# Substitutions in a nanobody against a Bacillales amidase domain-containing protein

The target is an amidase domain-containing protein from Bacillales, possibly a single domain of it.

Target sequence: MTYDRQKAVSYANMWWNKPNPQYIYFGNEDCTNYVSQCLYAGGAPMKYWKDRNTGWWYRFSSPPSYSFSWAVAHSLKVFLEKSISGVKGVPVEHPQQLEAGDVICYDFDGDGRWQHNALVVGFNARGEPLINTHSYNRTHAHWALRDSPAHTAKTKYAFFHIVI

Starting nanobody, numbered sequentially along the chain: QVQLVETGGGLVQPGGSLKLSCAASGSISSMSLVGWYRQAPGKQRELVATMDTIDRTFSEDSVKGRFTISRDNAKNTVYLQMNSLKPEDTAVYYCNAIKFPWRAFEYWGQGTQVTVSS

Modelled complex:
């Protein structure tokens, strides 16, 4: 099964400025939930588990339930990095190695706490990735987020090439 | 640290009503999610109702139409209105709040007993 990058990007472009009513919405802390929805729209299989600290999943029950890797920026980063089945993040060193549908994770303070995630949706004329994200809603924004109020001189990035 | 304190539990006859309150020491409006759980003797804790940041509510099927979650951000308080109470609703009810900066911060109250007895 292959990750459908066009479906992930189409989802990202449809929902970058509004919450999808099929999912719970976390307000100012929705970036991971949004990115997880994009990955799922691209065909990333959920990895269900009884424990919220394990796997990557969202159950559409009422009330809904979800893993921390689905909803929490640090947990998604760790999950993608360590995953060996289902959706995986293959780390790359440079943003130019990313493709549409790939994920960038952000440690704005450089302290090992991953605070934000974004989905690559395209590239500018110089070949640099452009991203969509929630919580500060952005579409086709430059990957580095240097204009974000959260950005600091210590900002670190993790670039993940997504594979299923 | 956010502290949550539940009040409003007690003994009630079947068909009766109770309103639970959950006072928070910090801002409820800054939480990613608020909710109520319950735990009956010998059973696992279960999510009863939750509310997202745009005030959409989600309730477990067995309480739909009977229980309503709400909040008052000015008072930093979350509520659970429980109507048409049944003996199977007997449990300790826990208030819960979650905030997602770089990890999940979950905050729990100590619980309030609700007993529905014929």
């Amino acid at each position: 099964m292959t990750y459908d990058r066009q479906k992930a990007v189409s989802y990202a472009n449809m929902w970058w400025n509004k919450p999808n009513p099929q999912y719970i919405y976390f307000g100012n802390e929705d970036c991971t939930n949004y990115v997880s929805q994009c990955l799922y729209a691209g065909g990333a299989p959920m990895k269900y588990w009884k424990d919220r600290n394990t796997g990557w999943w969202y159950r559409f029950s009422s009330p809904p339930s979800y893993s921390f890797s689905w909803a929490v920026a640090h947990s998604l980063k760790v999950f993608l990095e360590k995953s060996i089945s289902g959706v995986k993040g293959v780390p790359v060193e440079h943003p130019q190695q990313l493709e549409a549908g790939d994920v960038i994770c952000y440690d704005f303070d450089g302290d090992g706490r991953w605070q934000h995630n974004a989905l690559v949706v395209g590239f500018n004329a110089r070949g640099e990735p452009l991203i969509n994200t929630h919580s500060y809603n952005r579409t086709h924004a430059h990957w580095a987020l240097r204009d974000s109020p959260a950005h600091t001189a210590k900002t670190k990035y993790a670039f993940f090439h997504i594979v299923i | 640290q956010v502290q949550l304190v539940e009040t409003g539990g007690g003994l009630v006859q079947p068909g009766g009503s109770l309103k639970l309150s959950c006072a928070a020491s910090g801002s409820i409006s800054s939480m990613s999610l608020v909710g109520w759980y319950r735990q009956a003797p010998g059973k696992q804790r279960e999510l009863v109702a939750t509310m997202d940041t745009i005030d959409r509510t989600f309730s477990e099927d067995s309480v739909k139409g009977r229980f309503t979650i709400s909040r008052d951000n000015a008072k930093n308080t979350v509520y659970l209105q429980m109507n048409s109470l049944k003996p199977e609703d007997t449990a300790v009810y826990y208030c819960n709040a979650i905030k997602f900066p770089w990890r999940a911060f979950e905050y729990w109250g100590q619980g309030t007993q609700v007993t529905v007895s014929s």

All structures and binding outcomes here are computed predictions, and none has been checked by experiment.

## Step 1: T53N and I54T

In the binder's CDR2, Thr53 hydrogen-bonds to the backbone of target Tyr25 and Gly27 and rests against Phe26 and Gly27. Binder Ile54 leans on target Tyr25. What do asparagine and threonine do here?

Predicted affinity decreases sharply, and no reliable pose emerges. Asparagine may misplace the hydrogen bonds, or threonine may cover the tyrosine ring poorly, but the effects cannot be separated. The starting design stays.

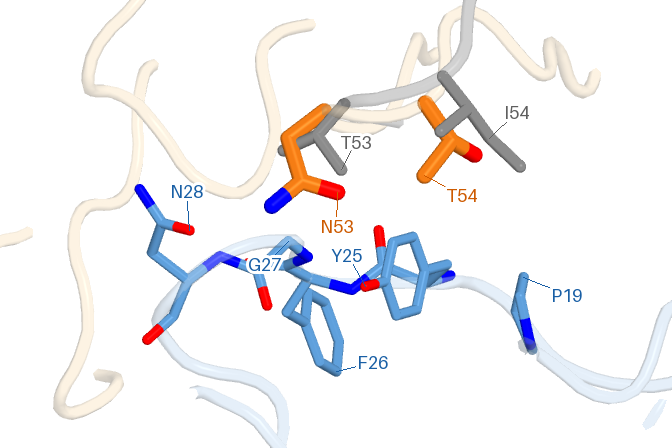
T53N and I54T overlaid on the earlier pose near target Tyr25, Phe26 and Gly27, with old side chains gray, new ones orange and target residues blue. In every panel, a dashed line is a polar contact in that particular model; the description keeps to bonds found in a majority of the models.

## Step 2: W102E and R103I

In CDR3, binder Trp102 lies against target His74 and Arg113, while binder Arg103 only grazes target Val72. How do glutamate and isoleucine compare?

The pair is expected to reduce affinity greatly and is dropped. The binder has no dependable placement. Glutamate could in principle pair with Arg113, but losing tryptophan's broad ring may matter more, although R103I could also contribute.

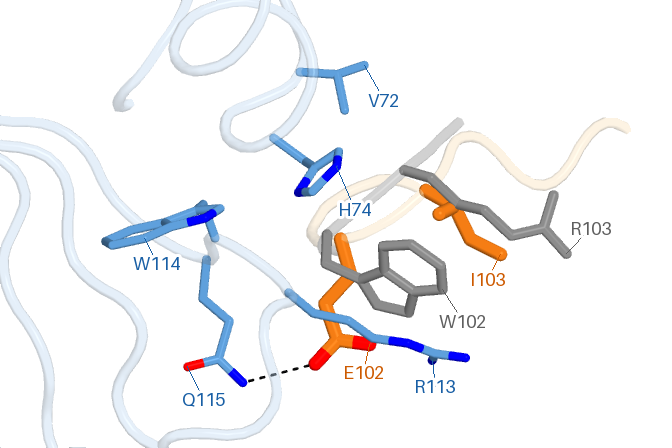
W102E and R103I beside target Val72, His74 and Arg113.

## Step 3: R56L and I98A

Binder Arg56, in CDR2, hydrogen-bonds to the backbone of target Pro21 and Tyr23. Binder Ile98, in CDR3, brushes target Arg52 and Tyr66. What follows from shortening both?

The modelled interface deteriorates severely, leaving no trustworthy pose, and neither substitution is kept. Leucine's side chain cannot donate hydrogen bonds, and alanine may give CDR3 less support. Either could be responsible.

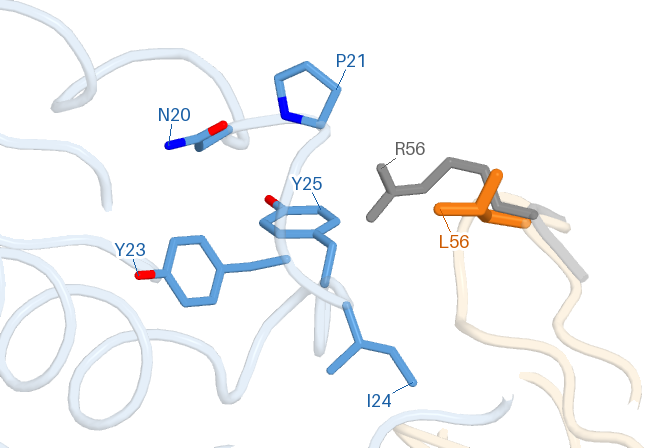
R56L overlaid on the earlier pose near target Pro21 and Tyr23.

## Step 4: F58S

Binder Phe58, in CDR2, contacts target Ile24, Pro63 and Pro64. What happens when its ring gives way to a small hydroxyl side chain?

The substitution is predicted to strengthen binding, giving the best design so far. Ser58 still touches target Pro63 and hydrogen-bonds to Ser62. Binder Thr50 now reaches Pro63 too, and binder Lys64 bonds to Ser62. Removing the ring probably lets this side of the nanobody settle against the target loop.

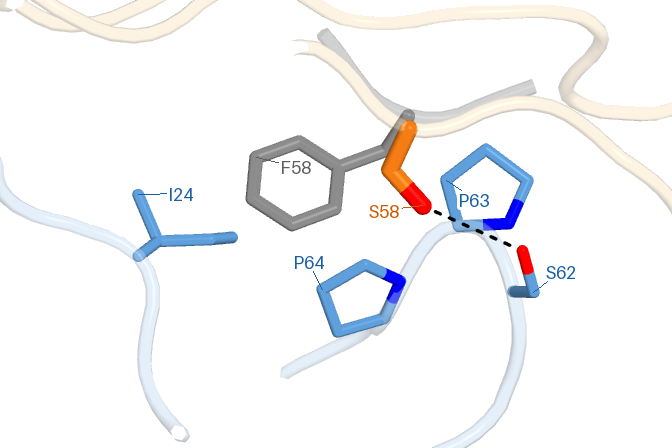
F58S with target Ile24, Ser62, Pro63 and Pro64.

## Step 5: I54Y

With Ser58 in place, binder Ile54 still rests on target Tyr25. How does one tyrosine fare against another?

I54Y is predicted to diminish binding drastically and is discarded. No convincing pose is found. Aromatic rings can stack, but this position may lack the room or the angle for a long, rigid side chain.

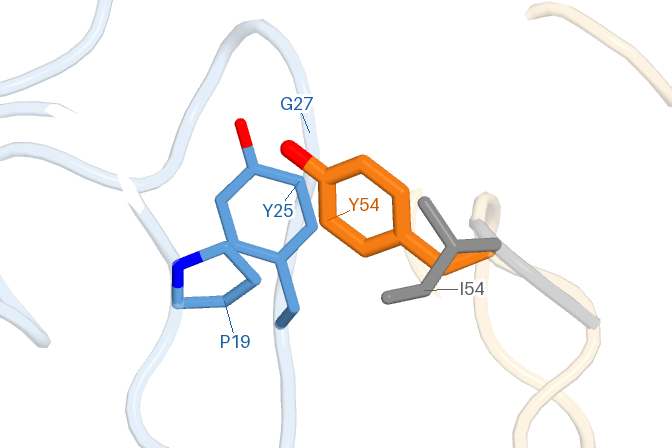
I54Y overlaid on the earlier pose near target Pro19, Tyr25 and Gly27.

## Step 6: S32Y

In the best design so far, binder Ser32 of CDR1 touches target Phe26 and hydrogen-bonds to Glu29. What does a hydroxyl carried on an aromatic ring do instead?

Predicted affinity decreases steeply, so serine stays. The variant has no reliable pose, plausibly because tyrosine is too bulky for the space beside target Phe26.

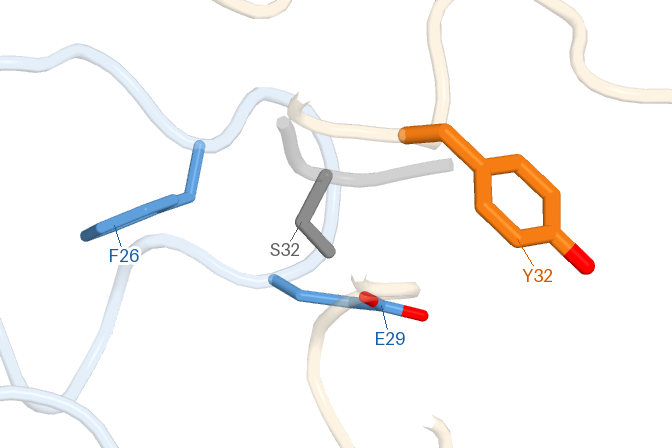
S32Y overlaid on the earlier pose beside target Phe26 and Glu29.

## Step 7: F100N

Binder Phe100, in CDR3, sits among target Phe26, Glu29, Tyr66, Ala71 and Val72. How does asparagine suit this spot?

It is expected to reduce affinity by a wide margin and is not retained. The complex cannot be modelled with confidence. A short polar amide probably fills this largely hydrophobic site poorly, and is costly to strip of water.

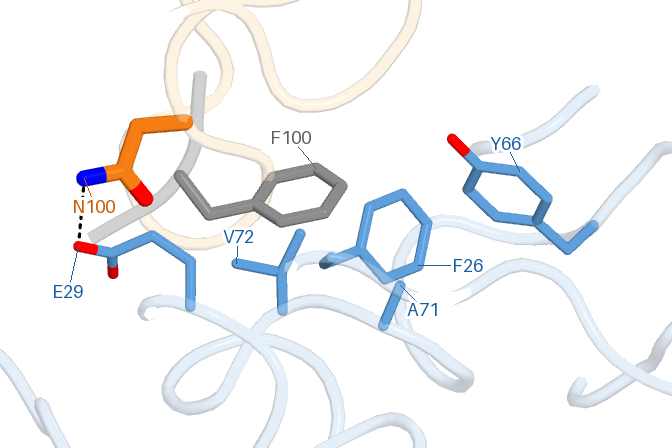
F100N among target Phe26, Glu29, Tyr66, Ala71 and Val72.

## Step 8: F100L

Binder Phe100 again starts between target Phe26, Glu29, Tyr66, Ala71 and Val72. What does an aliphatic replacement do?

The modelled interface improves, and Leu100 joins Ser58 in the best design so far. Leucine contacts target Phe26 and Val72, and its backbone hydrogen-bonds to Glu29. It gives up Tyr66 and Ala71, yet likely keeps enough hydrophobic bulk while letting the loop's backbone sit more favorably.

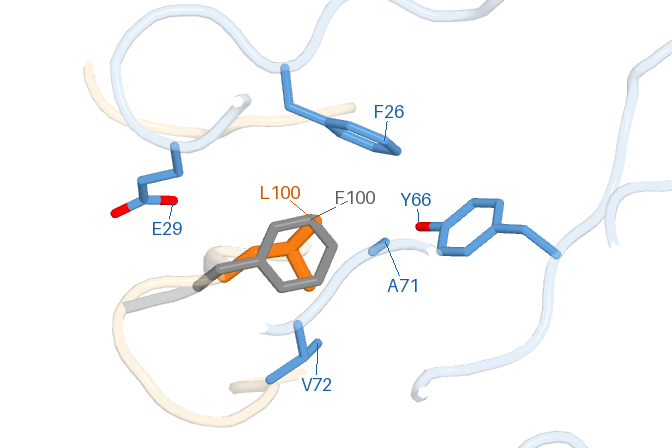
F100L among target Phe26, Glu29, Tyr66, Ala71 and Val72.

## Step 9: S32A and R56K

Binder Ser32 touches target Phe26 and bonds to Glu29. Binder Arg56 now lies against target Pro21 and hydrogen-bonds to the Tyr23 backbone. What comes of alanine and lysine?

Together they are predicted to boost binding, and both are carried forward. Ala32 keeps the Phe26 contact without the Glu29 bond, while Lys56 reproduces arginine's contacts. These contacts do not explain the gain, and neither substitution can be credited alone.

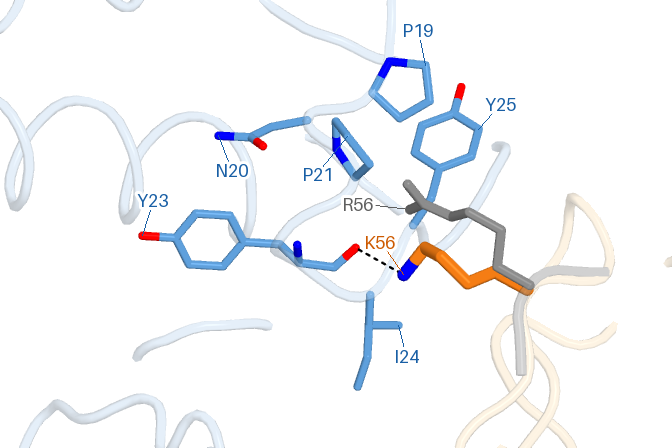
R56K near target Pro21 and Tyr23.

## Step 10: K99R and L100A

In CDR3, binder Lys99 now only skims target Glu29. Binder Leu100 contacts target Phe26 and Glu29, with a backbone hydrogen bond to the latter. What if the first grows and the second shrinks?

The modelled interface deteriorates markedly, and the step 9 design stands. Arg99 makes only glancing contact with target Phe26 and Tyr66, as Ala100 does with Phe26 and Glu29. Binder Pro101 reaches Glu29, but binder Lys56 leaves target Pro21, and binder Glu106 loses its salt bridge to target Arg52. Alanine is probably too small to anchor the loop, though arginine may share the blame.

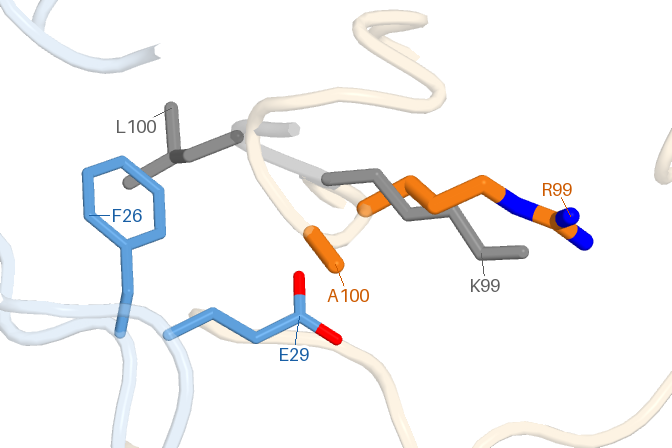
L100A and K99R near target Phe26 and Glu29, with the old binder overlaid on the new pose.

## Step 11: S59D

Binder Ser59, in CDR2, hydrogen-bonds through its backbone to target Ser62. Does a negative charge here matter?

Predicted affinity is essentially unchanged, and serine is retained. Asp59 makes the same backbone bond, which likely depends little on the side chain. The bond from binder Ser58 to target Ser62 disappears, suggesting that it is dispensable by itself.

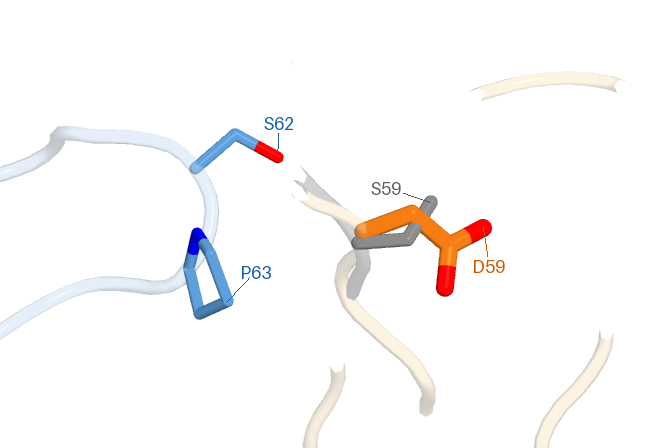
S59D beside target Ser62 and Pro63.

## Step 12: T53V and S59W

Binder Thr53 hydrogen-bonds to the backbone of target Tyr25 and Gly27 and contacts Phe26 and Gly27. Binder Ser59 makes its backbone bond to target Ser62. How do two more hydrophobic residues fare?

The pair is predicted to weaken binding and is set aside. Val53, similar in shape but lacking the hydroxyl, touches target Tyr25, Phe26 and Gly27 without hydrogen bonds. Trp59 keeps the backbone bond, but binder Thr50 loses target Pro63, and binder Ser58 and Lys64 lose their bonds to Ser62. Both the missing hydroxyl and tryptophan's bulk could contribute.

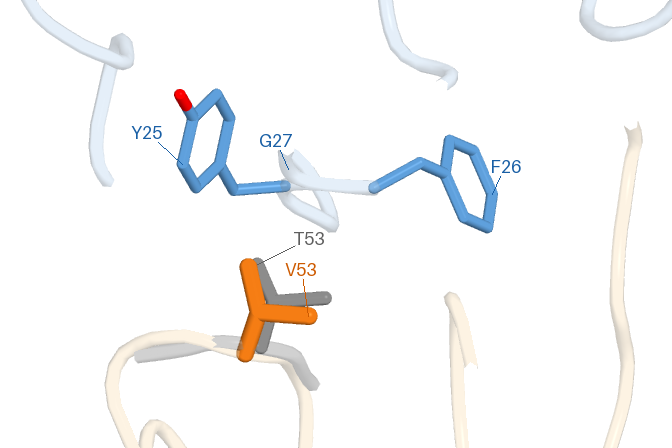
T53V against target Tyr25, Phe26 and Gly27.

## Step 13: A32N

Binder Ala32 rests on target Phe26. What does an amide side chain change?

The modelled interface is about as good as before, so alanine stays. Asn32 contacts target Phe26 and Glu29 and hydrogen-bonds to Asn28 and the Phe26 backbone. Meanwhile binder Leu100 loses both its packing and its backbone bond with Glu29, so gains and losses may cancel.

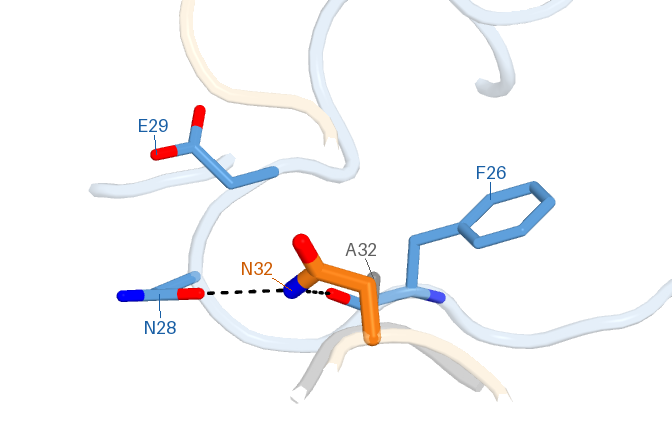
A32N with target Phe26, Asn28 and Glu29.

## Step 14: I54Y and A104E

Binder Ile54 leans on target Tyr25, and binder Ala104, in CDR3, touches target Phe68. What results from tyrosine at the first position and glutamate at the second?

This combination is expected to reduce affinity drastically and is dropped. No credible pose remains. A carboxylate seems ill suited to Phe68, but I54Y alone had a similar effect in step 5, so little can be concluded about A104E.

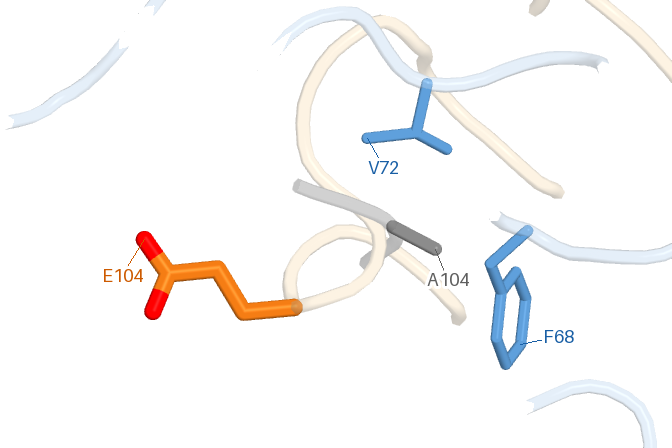
A104E overlaid on the earlier pose near target Phe68 and Val72.

## Step 15: L33D

Binder Leu33, in CDR1, nestles against target Ile24 and Phe26. How does aspartate, also branched but charged, compare?

L33D is predicted to weaken binding greatly, and leucine stays. Asp33 still touches target Ile24 and hydrogen-bonds to Tyr66, but loses Phe26. Binder Asp52 gains contact with Ile24, while binder Lys56 slips off target Pro21. The new bond probably cannot repay the cost of placing a charge against a hydrophobic patch.

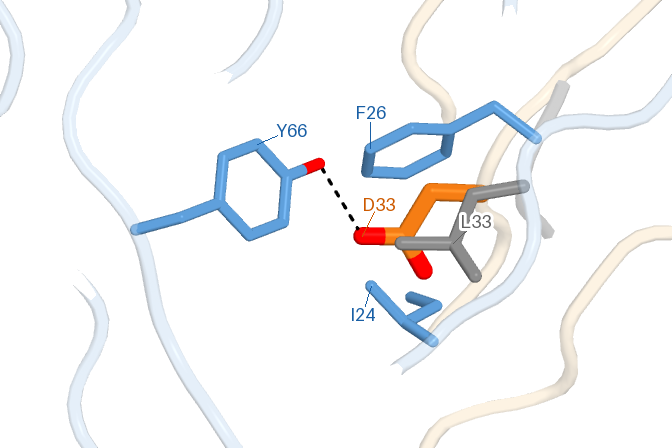
L33D among target Ile24, Phe26 and Tyr66.

## What the predictions favor

The best design overall comes from step 9 and carries S32A, R56K, F58S and F100L. Its interface is modelled with confidence, and its predicted affinity is far higher than that of the starting nanobody.

Final sequence: QVQLVETGGGLVQPGGSLKLSCAASGSISSMALVGWYRQAPGKQRELVATMDTIDKTSSEDSVKGRFTISRDNAKNTVYLQMNSLKPEDTAVYYCNAIKLPWRAFEYWGQGTQVTVSS

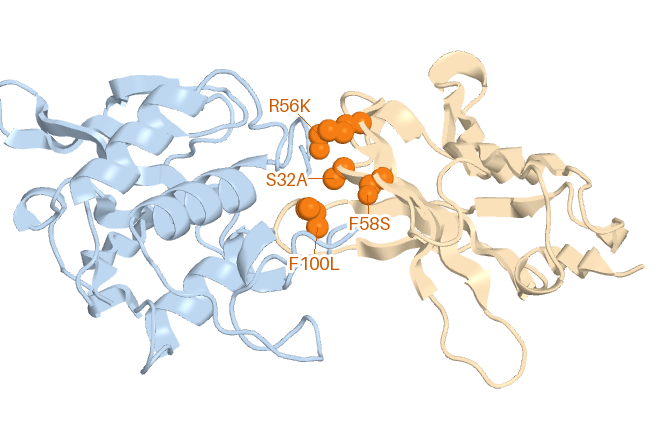
The whole final complex, with the target pale blue, the binder pale orange and side chains that differ from the start as orange spheres.

The predictions favor hydrophobic cover around target Ile24 and Phe26, with leucine at binder positions 33 and 100 and a compact residue at 32. Isoleucine at binder position 54 suits target Tyr25. The target backbone from Tyr23 to Gly27 appears to want hydrogen-bonding partners, supplied by binder Asp52, Thr53 and Lys56.

Beside target Ser62 and Pro63, serine is favored over phenylalanine at binder position 58, while 59 accepts serine or aspartate. In CDR3, binder Trp102 lies on target His74, Arg113 and Gln115, binder Ala104 meets target Phe68, and binder Glu106 pairs with target Arg52, though none was varied alone.

The clearest things to avoid are tyrosine at binder positions 32 or 54, aspartate at 33 and asparagine at 100. Paired substitutions also suggest caution about shrinking Leu100, replacing Trp102 or removing the hydrogen-bond donors at 53 and 56.